Engineer: The surface to cover is mostly helical: one face of a helix near the target's N-terminus, the loop that follows it, a positively charged patch, and part of the C-terminal helix. The target is the HTH arsR-type domain-containing protein from Rhizobium, and the binder is a 94-residue minibinder.
Target sequence: MIDNRNTARQSALLTAICNESRLKILSVLLDDEVTAGNLATVVGLSQSATSQRLAKVRHLKLVTVRREAQTLWYSTDNIAVIKILTLLEELGREGVCCR
Starting binder sequence: GDDDDDDDDVLDAFAARIFAAAIEIIRELIRRRGISSEAVEEALRQIESSNREAREEFEKRIADLDPDTIKKIRKVFNLMMKLVLVLLLALINS

Backbone model:
């Protein structure tokens, strides 16, 4: 993970995670495959705002999309995302500093 | 979107700069001293100082910030420091 030639990639990954709305979306996708509509409902964003965030994280290949008929199902199998978010959740569960 | 989309682009550029600097600080300390609790604590101190300076510089460059924008900047800073801690914990456990 710490390699001089990969600093820009590592920074882009951390930057994509370092957004409250995108972090909420990615956190939901850790546990389940979810449609964009259900994501918008769960994270409390408009459909438009959710779609914009999904487009960004999809462009960075942090999420995967599966089509079933006319429905798109989002999930994440990116190992770095999974590891980072798991550790973040552990830190958040231990502390009440996240008010 | 809305105002949130414009804020995301500006805040993403800020975060990317901070993470690049943090990664370089961590890489250099590991190169010079290896992985130790002392090196990790020193890396954290340097990153915290660098992030504070960058945040203050960024806030100055965005003159006339409204309270909501300043609040968003501080949320990004706090999340960045958590992600830096995650990075350091991963190094200790490897």
């Amino acid at each position: 993970m710490i390699d001089n030639r990969n600093t820009a990639r590592q920074s882009a990954l951390l930057t994509a995670i370092c957004n409250e709305s995108r972090l909420k979306i990615l956190s939901v996708l850790l546990d389940d495959e979810v449609t964009a509509g259900n994501l918008a409902t769960v994270v409390g964003l408009s459909q438009s705002a959710t779609s914009q965030r999904l487009a960004k994280v999809r462009h960075l290949k942090l999420v995967t999309v599966r089509r079933e008929a006319q429905t798109l199902w989002y999930s994440t199998d990116n190992i770095a995302v999974i590891k980072i978010l798991t550790l973040l959740e552990e830190l958040g569960r231990e502390g009440v500093c996240c008010r | 979107g809305d105002d949130d989309d414009d804020d995301d682009d500006v805040l993403d550029a800020f975060a990317a700069r901070i993470f690049a600097a943090a990664i370089e600080i961590i890489r250099e300390l590991i190169r010079r001293r290896g992985i130790s609790s002392e090196a990790v604590e020193e890396a954290l101190r340097q990153i915290e100082s660098s992030n504070r300076e960058a945040r203050e510089e960024f806030e100055k460059r965005i003159a006339d910030l409204d309270p909501d924008t300043i609040k968003k900047i501080r949320k990004v800073f706090n999340l960045m420091m958590k992600l830096v801690l995650v990075l350091l914990l991963a190094l200790i456990n490897s």
How does the binder sit on that surface?

Analyst: With two of its helices. On helix 1, binder D8 and D12 form salt bridges with target R53, R22 and K56. Further along, F19 and I23 pack on a strip running from target T7 to C18, while E24 and R27 hydrogen-bond to T7. On helix 3, L79 and L83 cover target I17, C18 and L23, and V86 meets I84, L87 and L88. All of this is computed: the structures are models, and the binding effects are scores given to those models, not laboratory measurements.

Engineer: Start with a double mutation on helix 1, I23Y with R27E. I23 packs on target T7, Q10 and S11. R27 hydrogen-bonds to T7 and to the backbone of D3. What happens?

Analyst: Predicted affinity is lower, so the start remains the best design so far. Y23 keeps I23's contacts and adds target L14, but E27 loses both of R27's hydrogen bonds and only grazes I2. F19 also lets go of target S11, and A16's backbone hydrogen bonds to S11 and T15 disappear. One inference is that the larger tyrosine disturbs its neighbors, though the two mutations can't be separated here.

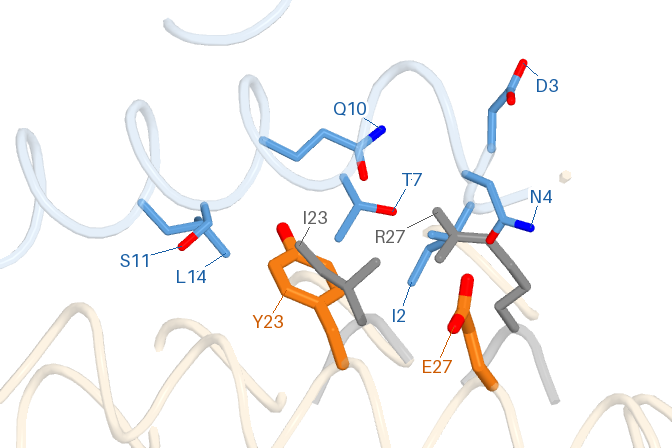
Close-up of I23Y and R27E, with the old side chains in gray, the new ones in orange, and target residues including D3, T7, Q10 and L14 in blue. Dashes in these pictures mark polar contacts in a single prediction; only those that persist from model to model count as bonds in the text.

Engineer: Next, three changes on helix 1: D5S, D8Y and I23P. D5 hydrogen-bonds to target Q52, and D8 pairs with R53 and hydrogen-bonds to N19.

Analyst: This design is much less likely to bind, by the model, and the start stays in place. The prediction no longer settles on one way for the two proteins to fit, so there are no new contacts to read. Two acidic side chains are gone from a basic patch, and proline tends to break helices. Either could contribute, but the trio can't be untangled.

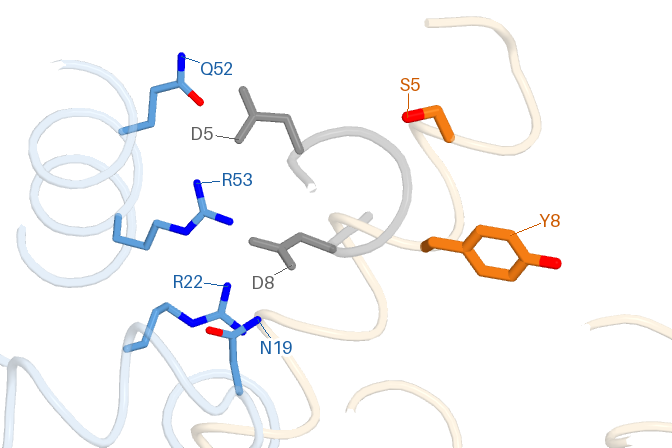
Close-up of D5S and D8Y, laid onto the earlier design's pose, with target N19, R22, Q52 and R53.

Engineer: Now E24L alone. E24 sits on helix 1 and hydrogen-bonds to target T7.

Analyst: Computed binding is about unchanged, and the start is kept. L24 can't make that hydrogen bond and merely brushes T7. The likely reading is that this one polar contact contributes little to the prediction.

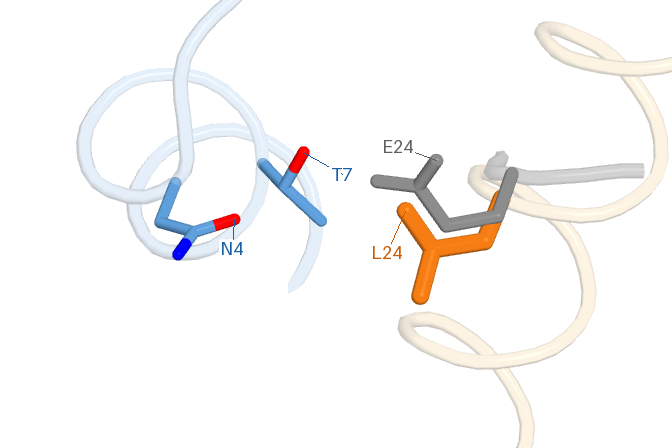
Close-up of E24L, with target N4 and T7.

Engineer: Then D5H together with F19L. F19 is in the middle of helix 1's contact face, against target S11, L14, T15 and C18.

Analyst: The pair is predicted to be very harmful, so the start holds. Again the model finds no dependable placement. Leucine is smaller than phenylalanine and has no aromatic ring, so it may fill that strip less well. But D5 changed too, giving up an acidic side chain, and the blame can't be assigned.

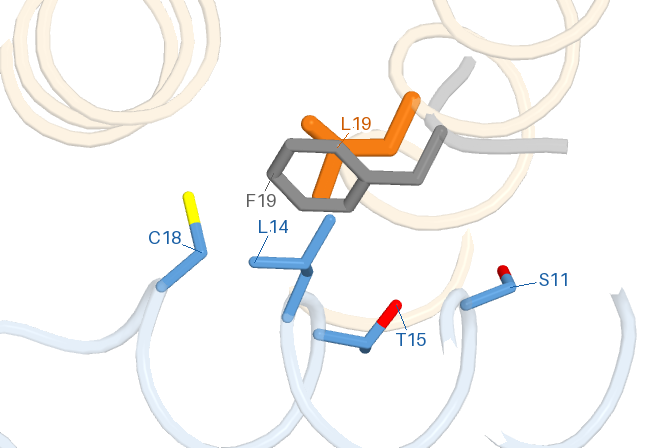
Close-up of F19L, with target S11, L14, T15 and C18.

Engineer: R27 comes up again, this time alone, as R27T.

Analyst: The mutation is predicted to be harmless, with no real gain or loss, and the start is still the best design so far. The shorter T27 has no lasting contact with the target, and even the neighboring E24 drops its hydrogen bond to T7. Since affinity is not expected to move, R27's hydrogen bonds look dispensable in this setting.

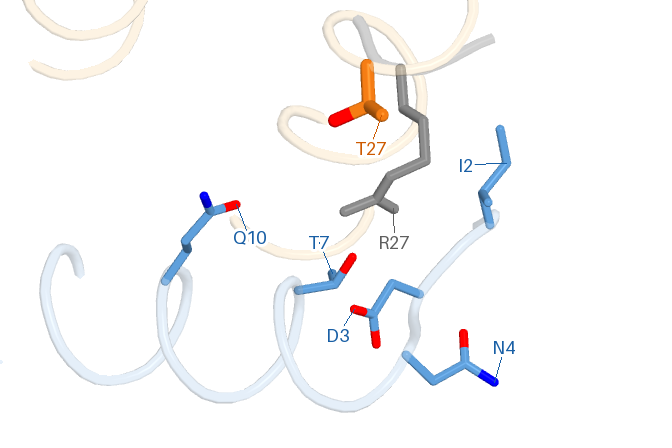
Close-up of R27T, with target I2, D3, N4, T7 and Q10.

Engineer: Three at once on helix 1: A15N, I23L and E24F. A15 lies close to target T15 without really pressing on it.

Analyst: The combination is less likely to bind, by the model, and is not carried forward. L23 touches the same target residues as I23 did. N15 gains only a light touch on C18, and F24 has no stable partner. The contacts don't show which mutation costs the most.

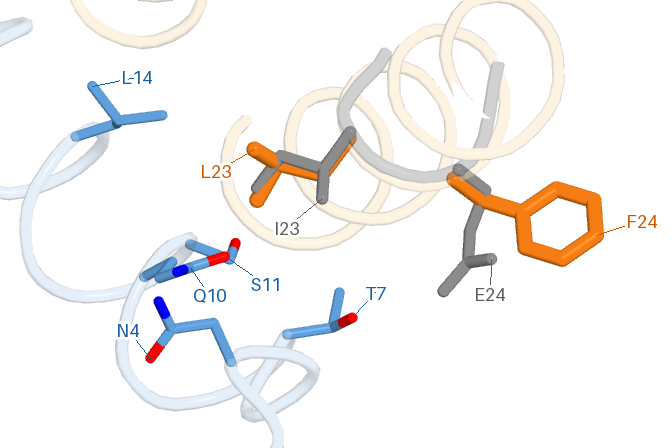
Close-up of I23L and E24F, with target N4, T7, Q10, S11 and L14.

Engineer: Position 15 once more, now alone and with a smaller polar residue: A15S.

Analyst: Predicted affinity is much higher, and the A15S design becomes the best design so far. S15 now packs on target T15, where alanine had only a glancing contact. Serine is just slightly larger than alanine and is polar, like threonine, so it plausibly fills a small gap without pushing the helices apart. That one added contact seems modest beside so large a predicted gain.

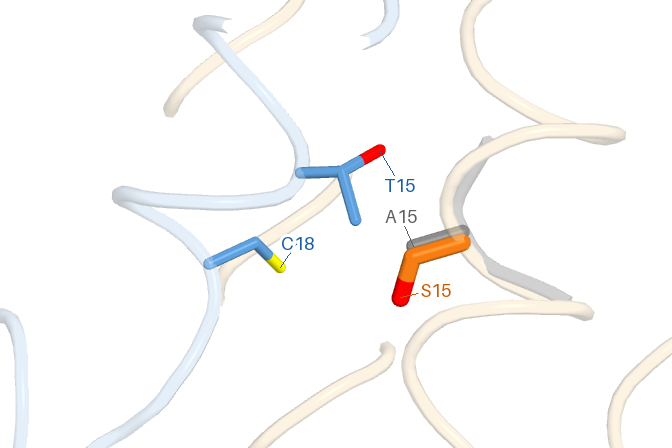
Close-up of A15S, with target T15 and C18.

Engineer: With S15 in place, the next pair is A21K on helix 1 and L83I on helix 3. A21 has no steady contact with the target, while L83 packs on target I17 and C18.

Analyst: Computed binding goes up, and both mutations are carried forward. I83 keeps I17 and C18 and adds L88, although the neighboring K82 loses its own packing on L88. K21 touches nothing steadily, just like the alanine before it. R27 also regains its hydrogen bond to the backbone of D3. The contacts point more to I83 than to K21, but the two were never tested apart.

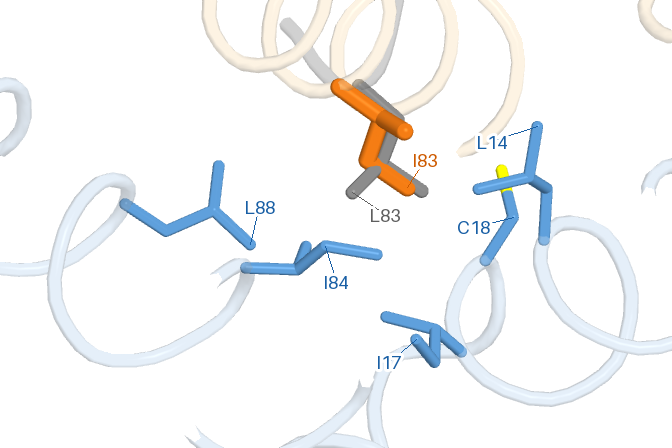
Close-up of L83I, with target L14, I17, C18, I84 and L88.

Engineer: Another trio: A20Y and E24I on helix 1, with K82L on helix 3. A20 lies lightly against target T7 and S11, and K82 is near L88 and L91.

Analyst: No meaningful change is predicted, so the S15, K21, I83 design stays the best. Y20 packs on target T7 and A8 and hydrogen-bonds to N4, and L82 packs on L88. Against that, R27 loses its hydrogen bond to D3's backbone and L85 its packing on L91. Gains and losses may simply offset each other.

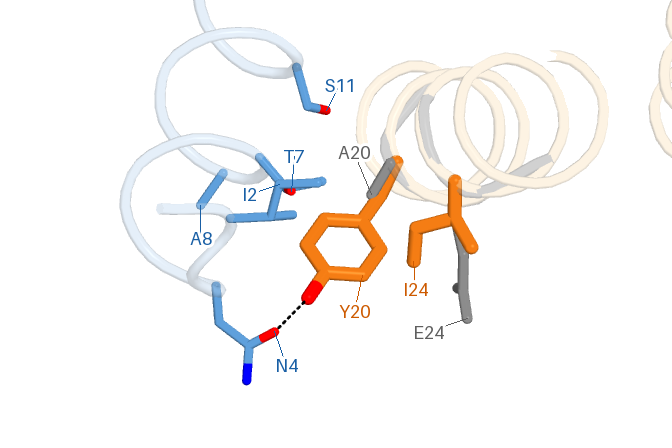
Close-up of A20Y and E24I, with target I2, N4, T7, A8 and S11.

Engineer: D8E by itself, then. The charge is kept and the side chain is one carbon longer. In the current best, D8 pairs with target R22 and R53 and hydrogen-bonds to N19.

Analyst: The swap is expected to be neutral, and D8 is retained. E8 holds both salt bridges but gives up the hydrogen bond to N19. It seems that what counts here is a negative charge facing the two arginines, more than the exact length of the side chain.

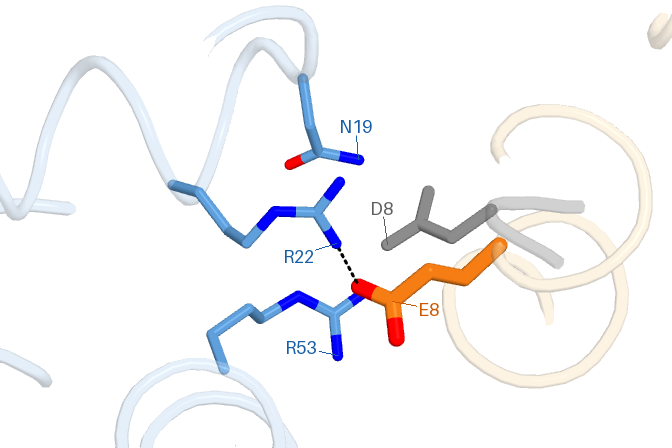
Close-up of D8E, with target N19, R22 and R53.

Engineer: Now A20Y returns, joined by R27K on helix 1 and A90L on helix 3. A90 only skims target L87.

Analyst: By the model, this design is more likely to bind, and all three mutations join the best design so far. Y20 packs on target T7, A8 and S11. L90 packs on K83, I84 and L87, giving helix 3 more greasy contact with the target's C-terminal helix. K27 keeps R27's hydrogen bonds to T7 and Q10 but not the one to D3's backbone. The added packing at 20 and 90 is the likeliest source of the gain, though their shares are unknown.

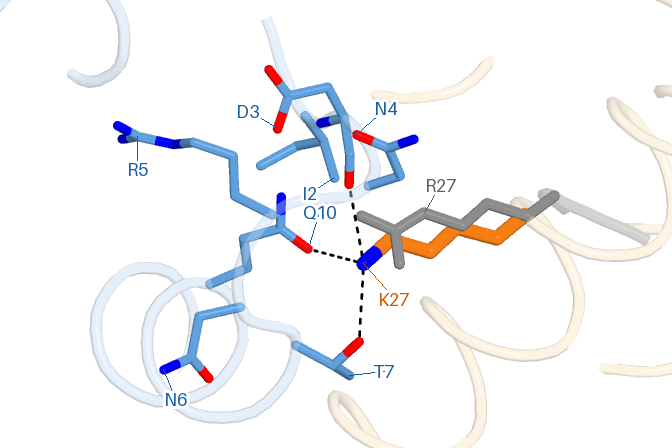
Close-up of R27K, with target residues including D3, T7 and Q10.

Engineer: On that new background, D8E is tried again, with E24V.

Analyst: The two together are predicted to be harmless but no help, so neither is kept. E8 retains the hydrogen bond to N19 and the salt bridge with R53, and also pairs with R22. V24 loses the hydrogen bond to T7 and just grazes I2 and T7. Both positions again look tolerant.

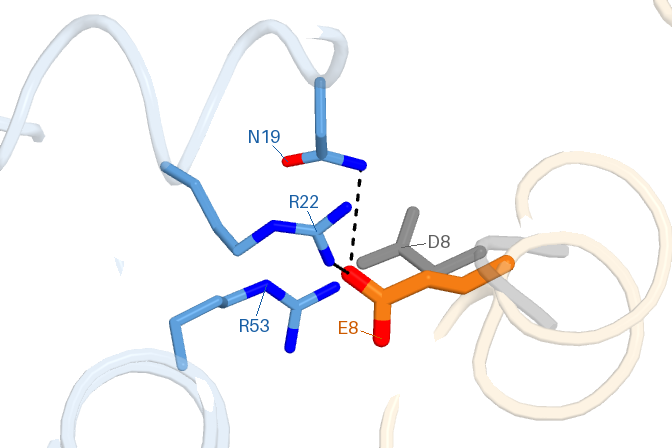
Close-up of D8E, with target N19, R22 and R53.

Engineer: D8E a third time, now with K27L on helix 1 and L79V on helix 3. K27 hydrogen-bonds to target T7 and Q10, and L79 packs on C18 and L23.

Analyst: Predicted affinity is far lower, and the best design so far is unchanged. The model gives no trustworthy pose. D8E was tolerated before, so suspicion falls on the other two: L27 can't hydrogen-bond through its side chain, and V79 is smaller than leucine. Which matters more is open, particularly as losing R27's contacts through R27T did no predicted harm.

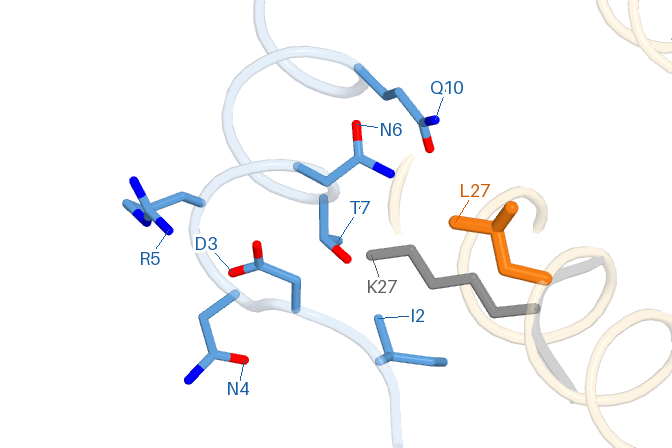
Close-up of K27L, with target residues including D3, N6, T7 and Q10.

Engineer: And E24Y alone?

Analyst: Computed binding stays level, and E24 is kept. Y24 swaps the hydrogen bond to T7 for a light touch on the same residue, while K27 picks up a hydrogen bond to target N6. Even a large aromatic side chain finds little to hold at this position.

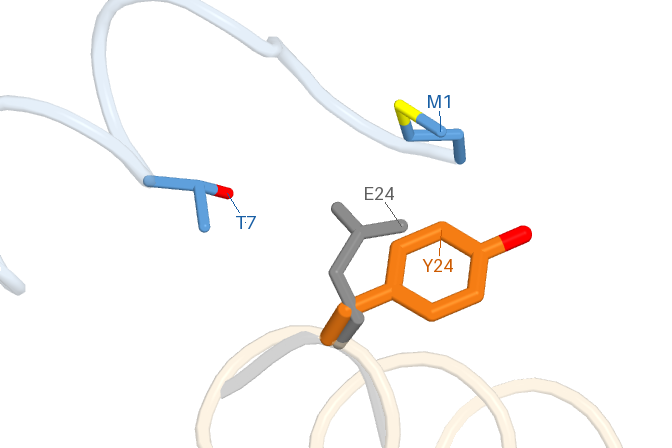
Close-up of E24Y, with target M1 and T7.

Engineer: Three in the greasy part of the interface: F19W on helix 1, with I83V and L87H on helix 3. L87 packs on target L14 and I84.

Analyst: This set is predicted to be badly harmful and is dropped. W19 still reaches all four of F19's target residues. V83 keeps C18 but loses I17, and H87 has no steady contact at all. The losses on helix 3 are the more visible problem, probably because a smaller side chain and a polar one replace greasy packing, but W19 isn't cleared.

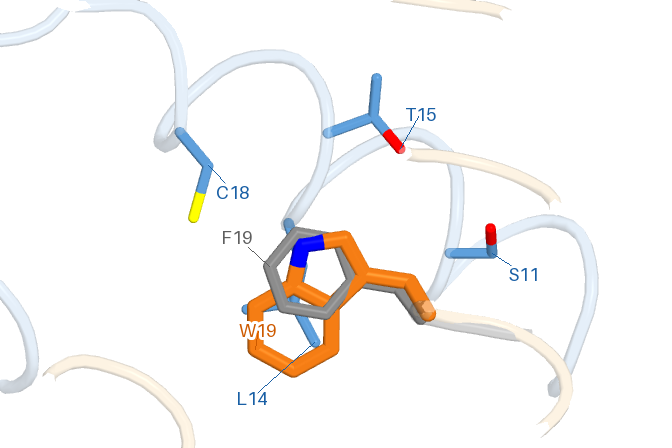
Close-up of F19W, with target S11, L14, T15 and C18.

Engineer: A16L on helix 1. A16 sits where the binder's backbone hydrogen-bonds to target S11 and T15.

Analyst: The model makes this design far less likely to bind, and A16 stays. No confident arrangement survives. As this is a single mutation, the effect belongs to position 16. Leucine is much bulkier than alanine, and it probably keeps the helices from coming close enough for those backbone bonds.

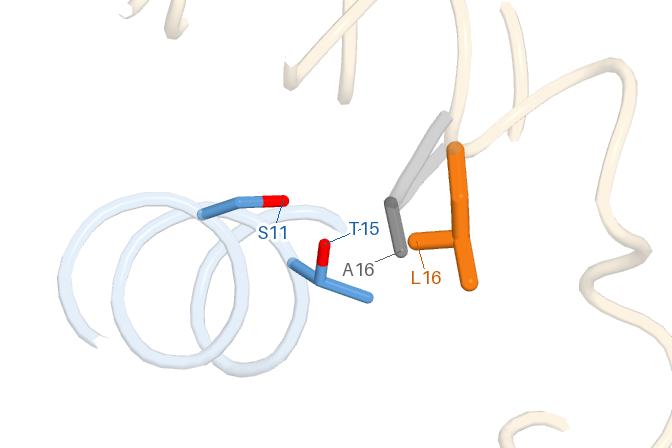
Close-up of A16L, laid onto the earlier design's pose, with target S11 and T15.

Engineer: Which design is best overall, and how does it differ from the start?

Analyst: The one carrying A15S, A20Y, A21K, R27K, L83I and A90L. Its predicted affinity is far higher than the start's.
Final binder sequence: GDDDDDDDDVLDAFSARIFYKAIEIIKELIRRRGISSEAVEEALRQIESSNREAREEFEKRIADLDPDTIKKIRKVFNLMMKIVLVLLLLLINS

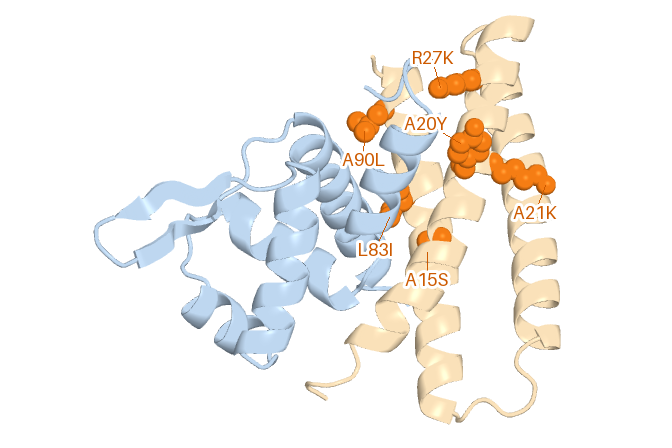
The whole final complex, with the target in pale blue, the binder in pale orange, and the side chains that differ from the start as orange spheres.

Engineer: So what does this target want from a binder?

Analyst: The predictions favor a close helix-on-helix fit beside target S11 and T15. Position 16 needs to stay small, and serine at 15 is the clearest single gain. Next to them, F19 and I23 fill the strip from T7 to C18. Every design that changed either one fared worse, but always with other mutations alongside, so keeping them is the cautious choice.

Facing target R22, R53 and K56, the binder wants acidic side chains. At position 8, aspartate and glutamate look interchangeable. D5 and D12 fit the same pattern, but D12 was never varied and D5 only in company.

On helix 3, the predictions favor greasy side chains at 79, 83, 86, 87 and 90, against target I17, C18, L23, I84 and L87. Isoleucine at 83 and leucine at 90 arrived in improved designs, as did tyrosine at 20, though none was isolated. A polar residue at 87 is best avoided.

Position 24 accepts almost anything, so it offers little to gain. Position 27 tolerates threonine, and lysine sits in the best design, while glutamate and leucine appeared only in designs that fared worse.